The target is small ribosomal subunit protein uS8c from Mesangiospermae.

Target sequence: MQFFPGYISMVRVSVLNDALKSMYNAEKRGKRQVMIRPSSKVIIKFLLVMQKHGYIGEFEYVDDHRAGKIVVELNGRLNKCGVISPRFDVGIKEIEPWTARLLPSRQFGYIVLTTSAGIMDHEEARRKNVGGKVLGFFY

Starting minibinder sequence: QDDEDDDDDDDDDDDDEETIKFQLEVLQEILANLKNFGGSDDPKFQRFIKKMIKAFEKEIKRIEKEHEQ

Structure prediction before any mutation:
Amino acid sequence: MQFFPGYISMVRVSVLNDALKSMYNAEKRGKRQVMIRPSSKVIIKFLLVMQKHGYIGEFEYVDDHRAGKIVVELNGRLNKCGVISPRFDVGIKEIEPWTARLLPSRQFGYIVLTTSAGIMDHEEARRKNVGGKVLGFFY
Amino acid sequence: QDDEDDDDDDDDDDDDEETIKFQLEVLQEILANLKNFGGSDDPKFQRFIKKMIKAFEKEIKRIEKEHEQ
């Protein structure tokens, strides 16, 4: 009956990590699109945050009657992205030190958190006055 | 020419290794940036940075151990 949450988390992180690797490599090569396979809820929510801030273009879920695919339009604005492991607990007052150390400047880049209110960037988490666990970053 | 090599099934197994390598490079870059921070006199800030450094070093070792088999 006991499960090791670390194994489940590593599998989910591994899929997200592969997706972000593919996006980074495609952007670095100057490609206009990248396909992400498989799709997952975590990946889609991460992409929504990136799109909200203009770091990627539109993306489309493609139902292939399997795990799904996502086609992401790239616009040349994504410099780097990645998953942060381990998942550090970050309270409200710790968000600022985290951004100062992980991002190239205070005006560029975002840390993505998993919170009780969902997956969101560090600015939204601050506005909603919630903490969470660090999931990844992009800039 | 290089496209034919890219069609090889090596990418499936090498994708897992390549993805792990990508994650390690991300963590190592963050760790290097944290170690380059000097000059702050605030003991709470220095303790926070040391905690982060130790956590990242531990995680890098975990990932390397887990995927060296």

All structures and binding outcomes described here are computed predictions, not measurements.

The first variant combines T19G, M52Y, F56L and E59N. In the binder's first helix, T19 hydrogen-bonds to target D18 and K21. In its second, M52 rests on target W98, F56 on target I84, F88 and W98, and E59 on target S85 and P86. Predicted binding improves, and the variant becomes the incumbent, the design to beat. The pose shifts, and G19 hydrogen-bonds through its backbone to target N17. Y52 spans target P86, F88 and W98 and hydrogen-bonds to the P86 backbone, L56 makes little contact, and N59 keeps a hydrogen bond to target S85. The tyrosine may take over the aromatic packing of F56, but no substitution can be credited alone.

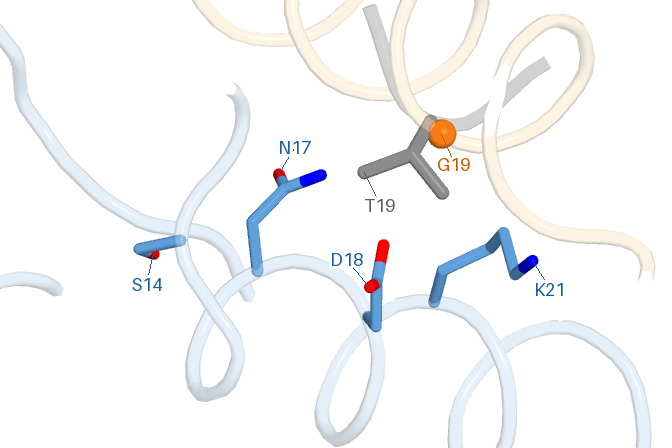
T19G, with the old side chain in gray, the new residue in orange and target S14, N17, D18 and K21 in blue. In every panel, a dashed line is a polar contact in that particular model; the text goes by what most predictions agree on, which may be fewer bonds.

N33R replaces a first-helix asparagine that only grazes target R101 and L102. The substitution improves predicted affinity and is carried forward. Arginine lies along target R101 through P104 and hydrogen-bonds to the L102 backbone. Its length probably supplies packing surface while bringing a donor within reach of the main chain.

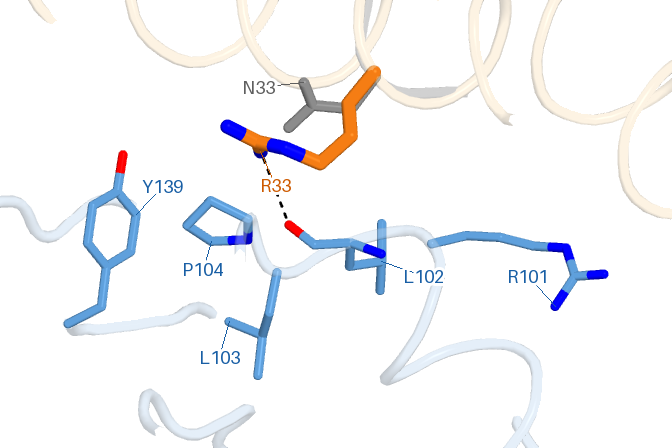
N33R beside target R101, L102, L103 and P104.

D13Y alters the binder's acidic N-terminal stretch, where the aspartate has no lasting target contact. The variant likely ranks alongside the incumbent and is not kept. Tyrosine finds no steady partner either.

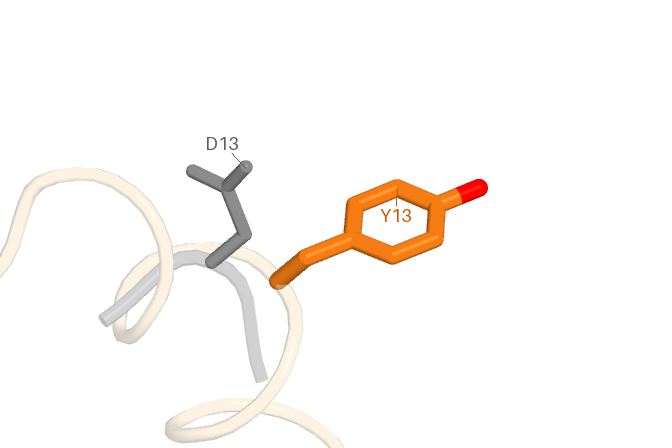
D13Y, with no target residue near enough to show.

D15H, V26A, F37Y and E66I are evaluated together. Binder V26 sits against target G82 and F137, and loop residue F37 against target A100 and R101, while D15 and E66 are peripheral. The result is modelled to bind about as tightly as the incumbent, which stays. A26 still meets target F137, and Y37 adds a hydrogen bond to target R106, but binder Q23 loses its hold on target N17 and V83. Gains and losses may cancel.

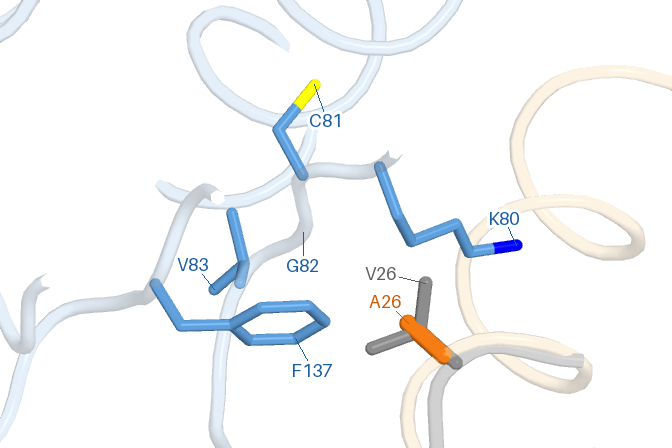
V26A near target G82, V83 and F137.

The next variant joins V26A with R33F and F48Y, changing the valine on target F137, the arginine along target R101 to P104 and a second-helix ring that brushes target E94. Predicted binding worsens sharply. In a shifted pose, Y48 hydrogen-bonds to target D89 and W98, while F33 meets target L102 and F108 without the arginine's backbone bond. That loss is a plausible cause, though it is not isolated here.

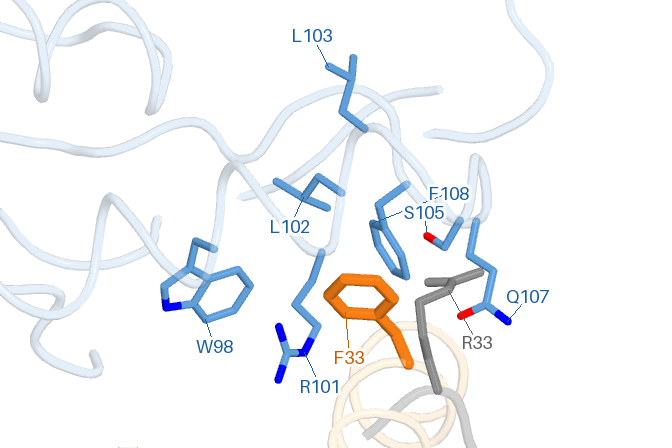
R33F among target R101, L102, L103 and F108.

D42A removes a carboxylate from the loop between the binder's helices, at a position with no steady target contact. It greatly weakens predicted affinity, and the variant cannot be placed reliably on the target. The contacts do not explain this result.

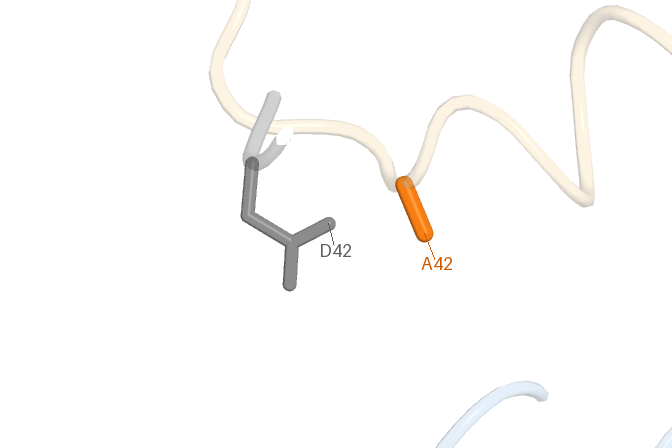
D42A laid onto the earlier design's pose, with no target residue close enough to draw.

D13Y returns with G39D and D41K. Of the old residues, only D41 in the binder's connecting loop engages the target, through a salt bridge to R101. The variant likely ranks above the incumbent, and all three substitutions are kept. The bridge disappears, D39 lightly touches target R101, and Y13 and K41 have no stable partners. Since D13Y alone is neutral, the rearranged loop charges may be responsible, but the contacts offer no clear mechanism.

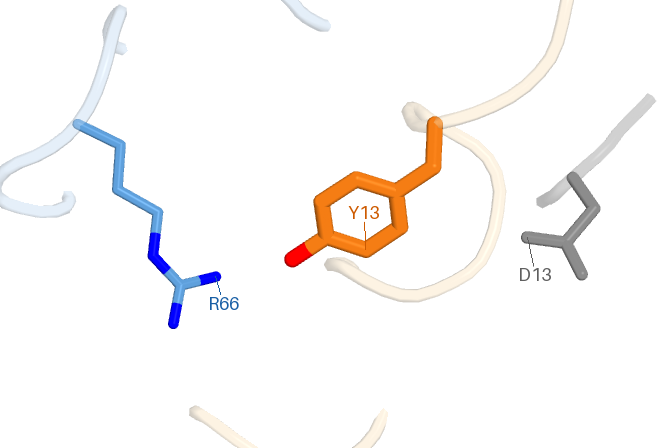
D13Y near target R66, with the old binder laid onto the new pose.

Under evaluation next are D5G, I30L and D42A. Binder I30, in the first helix, lies against target I84 and L102, and neither aspartate holds the target. Computed binding is about as tight as the incumbent's, so nothing is adopted. Leucine keeps both partners, as suits a conservative hydrophobic exchange. D42A is tolerated in this setting, so the aspartate is evidently not always needed.

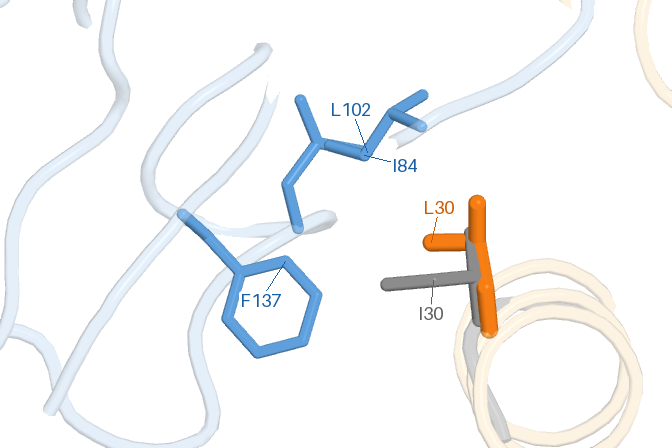
I30L with target I84, L102 and F137.

V26I, F45D, N59R and E66R come as a set. Binder V26 contacts target G82 and F137, F45 covers target E94, P97 and W98, N59 hydrogen-bonds to target S85, and E66 skims target M10. Modelled binding worsens greatly. D45 forms a salt bridge with target R101, but the pose moves and binder Y52 leaves target P86. An ion pair may be poor compensation for lost aromatic packing, although the other substitutions could share the blame.

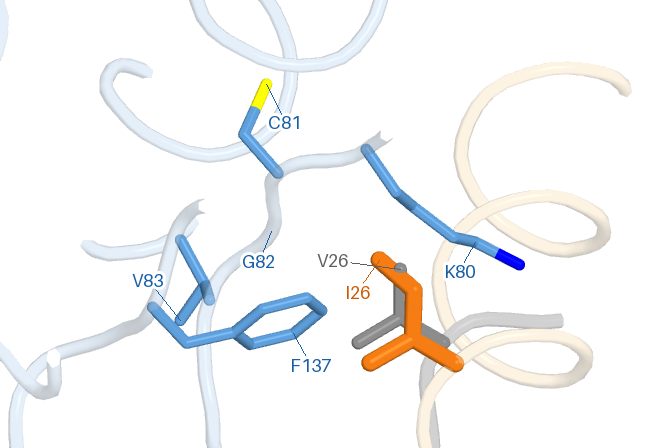
V26I beside target C81, G82 and F137.

V26T swaps a methyl for a hydroxyl on the valine facing target G82 and F137. This weakens predicted affinity severely. Threonine keeps both neighbours, yet binder R33 and F37 lose some packing and Y52 loses its bond to target P86. Because the smaller alanine is tolerated in one combination, the likelier problem is the cost of burying a polar group.

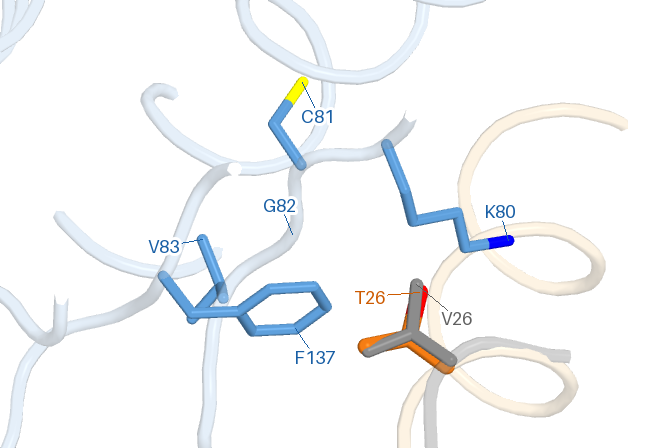
V26T beside target G82, V83 and F137.

Another variant carries F37L, A55G and R62Y. Binder F37 leans on target A100 and R101, while A55 and R62 just reach target P86 and M10, respectively. It likely ranks far below the incumbent. L37 retains only target R101, Y62 has no steady partner, and binder Y52 parts from target P86 as the pose shifts. Reduced loop packing and a helix loosened by glycine could both contribute.

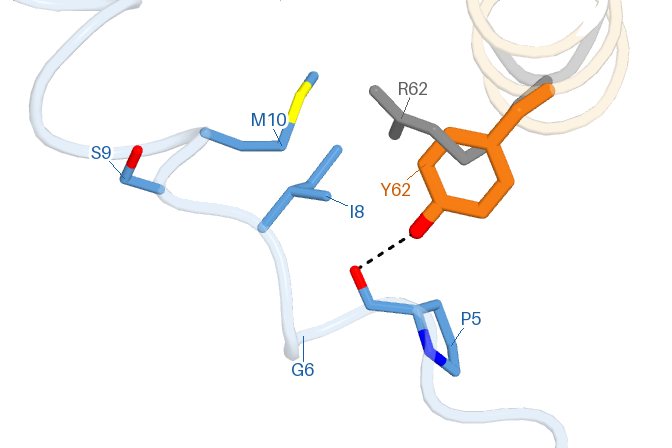
R62Y near target I8, S9 and M10.

R33Y is evaluated alone, replacing the arginine that follows target R101 to P104 and bonds to the L102 backbone. The result is predicted to be a far looser binder than the incumbent. Tyrosine covers the same residues but bonds to the backbone of target L103 instead. The pose changes, and binder Y52 again loses target P86. A rigid ring apparently cannot reproduce the fit of the flexible arginine.

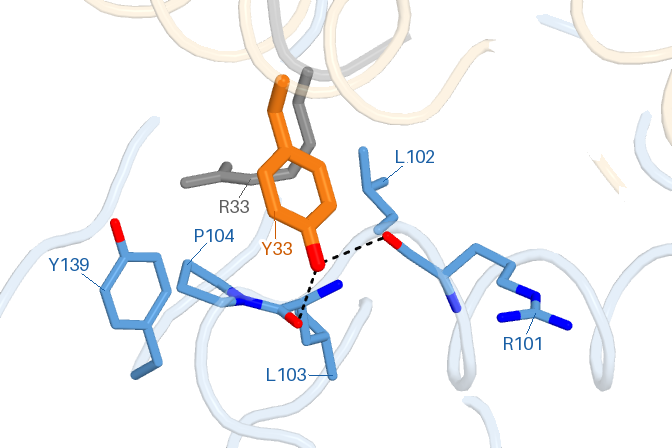
R33Y with target R101, L102, L103 and P104.

A55Q lengthens a second-helix side chain in glancing contact with target P86. Predicted binding holds, and the incumbent remains. Glutamine makes the same faint contact, suggesting that its extra atoms add little to the interface.

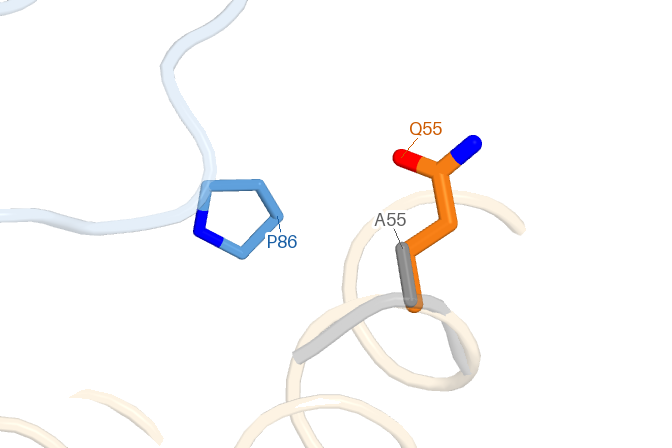
A55Q next to target P86.

A55Q is then combined with D8E and L27D. Binder A55 grazes target P86, D8 has no regular partner, and L27, in the first helix, rests on target S85. The set weakens expected affinity. D27 scarcely reaches target S85, and binder Y52 and N59 lose their bonds to the target backbone. With A55Q neutral alone and E8 unengaged, the likeliest cause is a charge placed where leucine had packed.

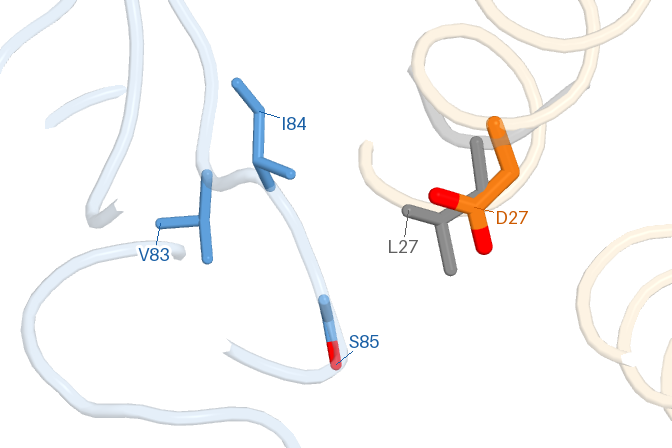
L27D beside target V83, I84 and S85.

D9E, D11A and F45W change two unengaged N-terminal residues and the second-helix ring on target E94, P97 and W98. The variant likely ranks below the incumbent. W45 keeps target P97 and W98 but trades E94 for R101, while the other two positions stay free. The larger ring may fit this patch less well.

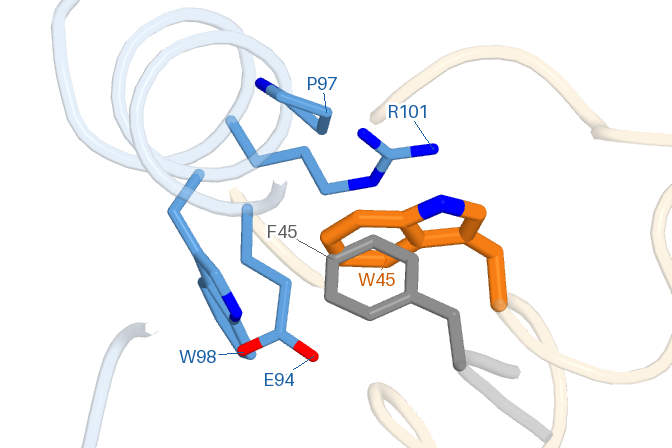
F45W among target E94, P97, W98 and R101.

Q1N, D9E, Q23H and Y52R are assessed together. Binder Q1 and D9 lack steady contacts, Q23 touches target N17 and bonds to the V83 backbone, and Y52 spans target P86, F88 and W98. The variant is expected to bind about as tightly as the incumbent and is set aside. In a shifted pose, H23 hydrogen-bonds to target S85, while R52 lies on target F88 and W98 and bonds to the D89 backbone. Arginine may mimic tyrosine by pairing a flat surface with a hydrogen-bond donor.

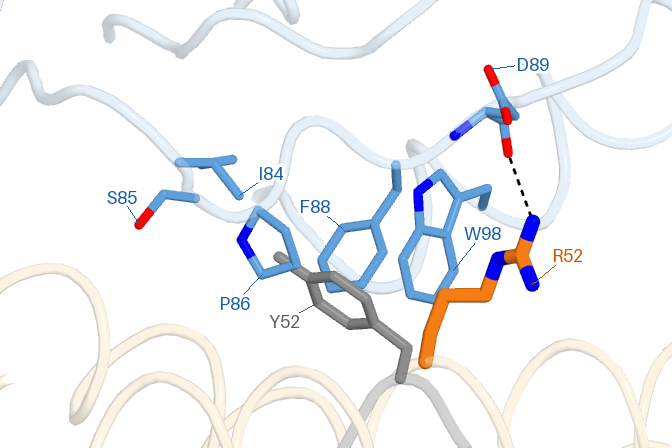
Y52R with target P86, F88, D89 and W98.

D9L puts a hydrophobic residue in the acidic stretch, where aspartate makes no persistent target contact. It leaves predicted affinity essentially as is and is not retained. Leucine is equally unengaged, which probably explains the indifference.

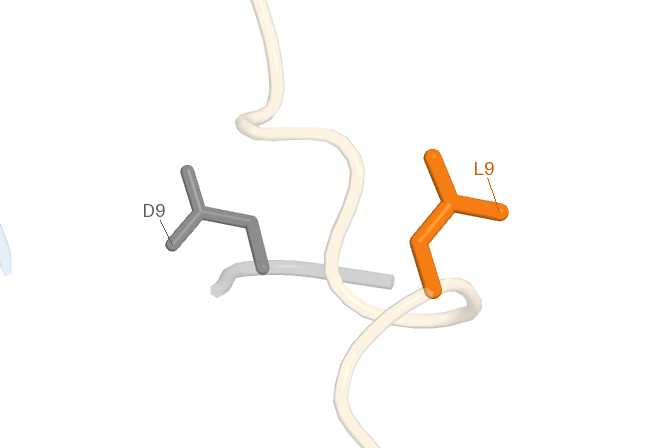
D9L, with the old binder laid onto the new pose and no target residue within drawing range.

R62A trims a second-helix arginine that brushes target M10. The variant likely ranks alongside the incumbent, which is kept. Alanine gives up that contact, implying that it contributes little.

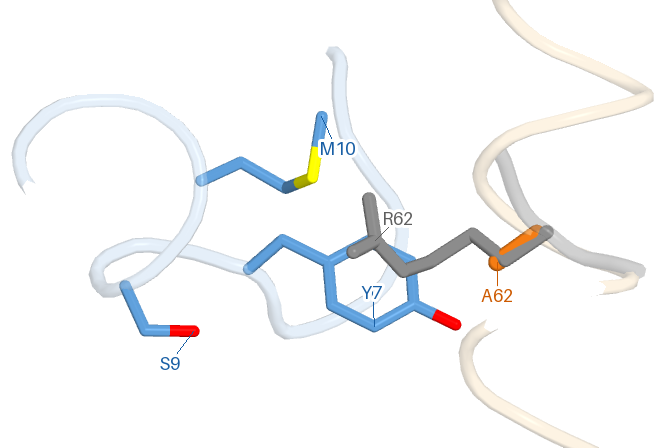
R62A near target Y7, S9 and M10.

The best design overall carries T19G, M52Y, F56L, E59N, N33R, D13Y, G39D and D41K. It is predicted to bind far better than the start, with a confidently modelled interface.

Final sequence: QDDEDDDDDDDDYDDDEEGIKFQLEVLQEILARLKNFGDSKDPKFQRFIKKYIKALEKNIKRIEKEHEQ

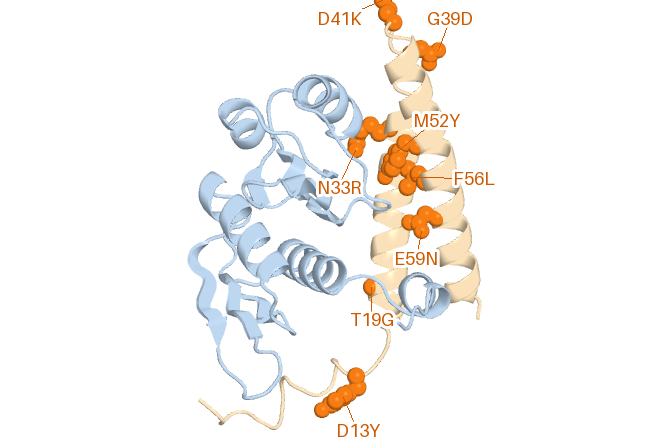
The final complex, with the target in pale blue, the binder in pale orange and side chains that differ from the start as orange spheres.

Against this target, the predictions favor nonpolar packing supported by hydrogen bonds to the target's backbone. The clearest preferences are for arginine at binder position 33, running along target R101 to P104, and a small nonpolar residue at position 26, facing target G82 and F137. Aliphatic residues at binder positions 27 and 30 and phenylalanines at 37 and 45 extend the packing, though the evidence for them comes from combined substitutions. Binder position 52 appears to suit a side chain that both covers target F88 and W98 and reaches the nearby backbone, while binder Q23 and N59 supply polar links to target V83 and S85.

The predictions disfavor a ring at binder position 33 and threonine at 26, and, less certainly, aspartate at 27 or 45 and tryptophan at 45. Several poorer variants lose the bond between binder Y52 and target P86 through changes elsewhere, so a substitution is best judged across the whole interface. Single changes at binder positions 9, 13, 55 and 62 offer little, whereas the connecting loop can sway predicted binding even where it has no steady contact with the target.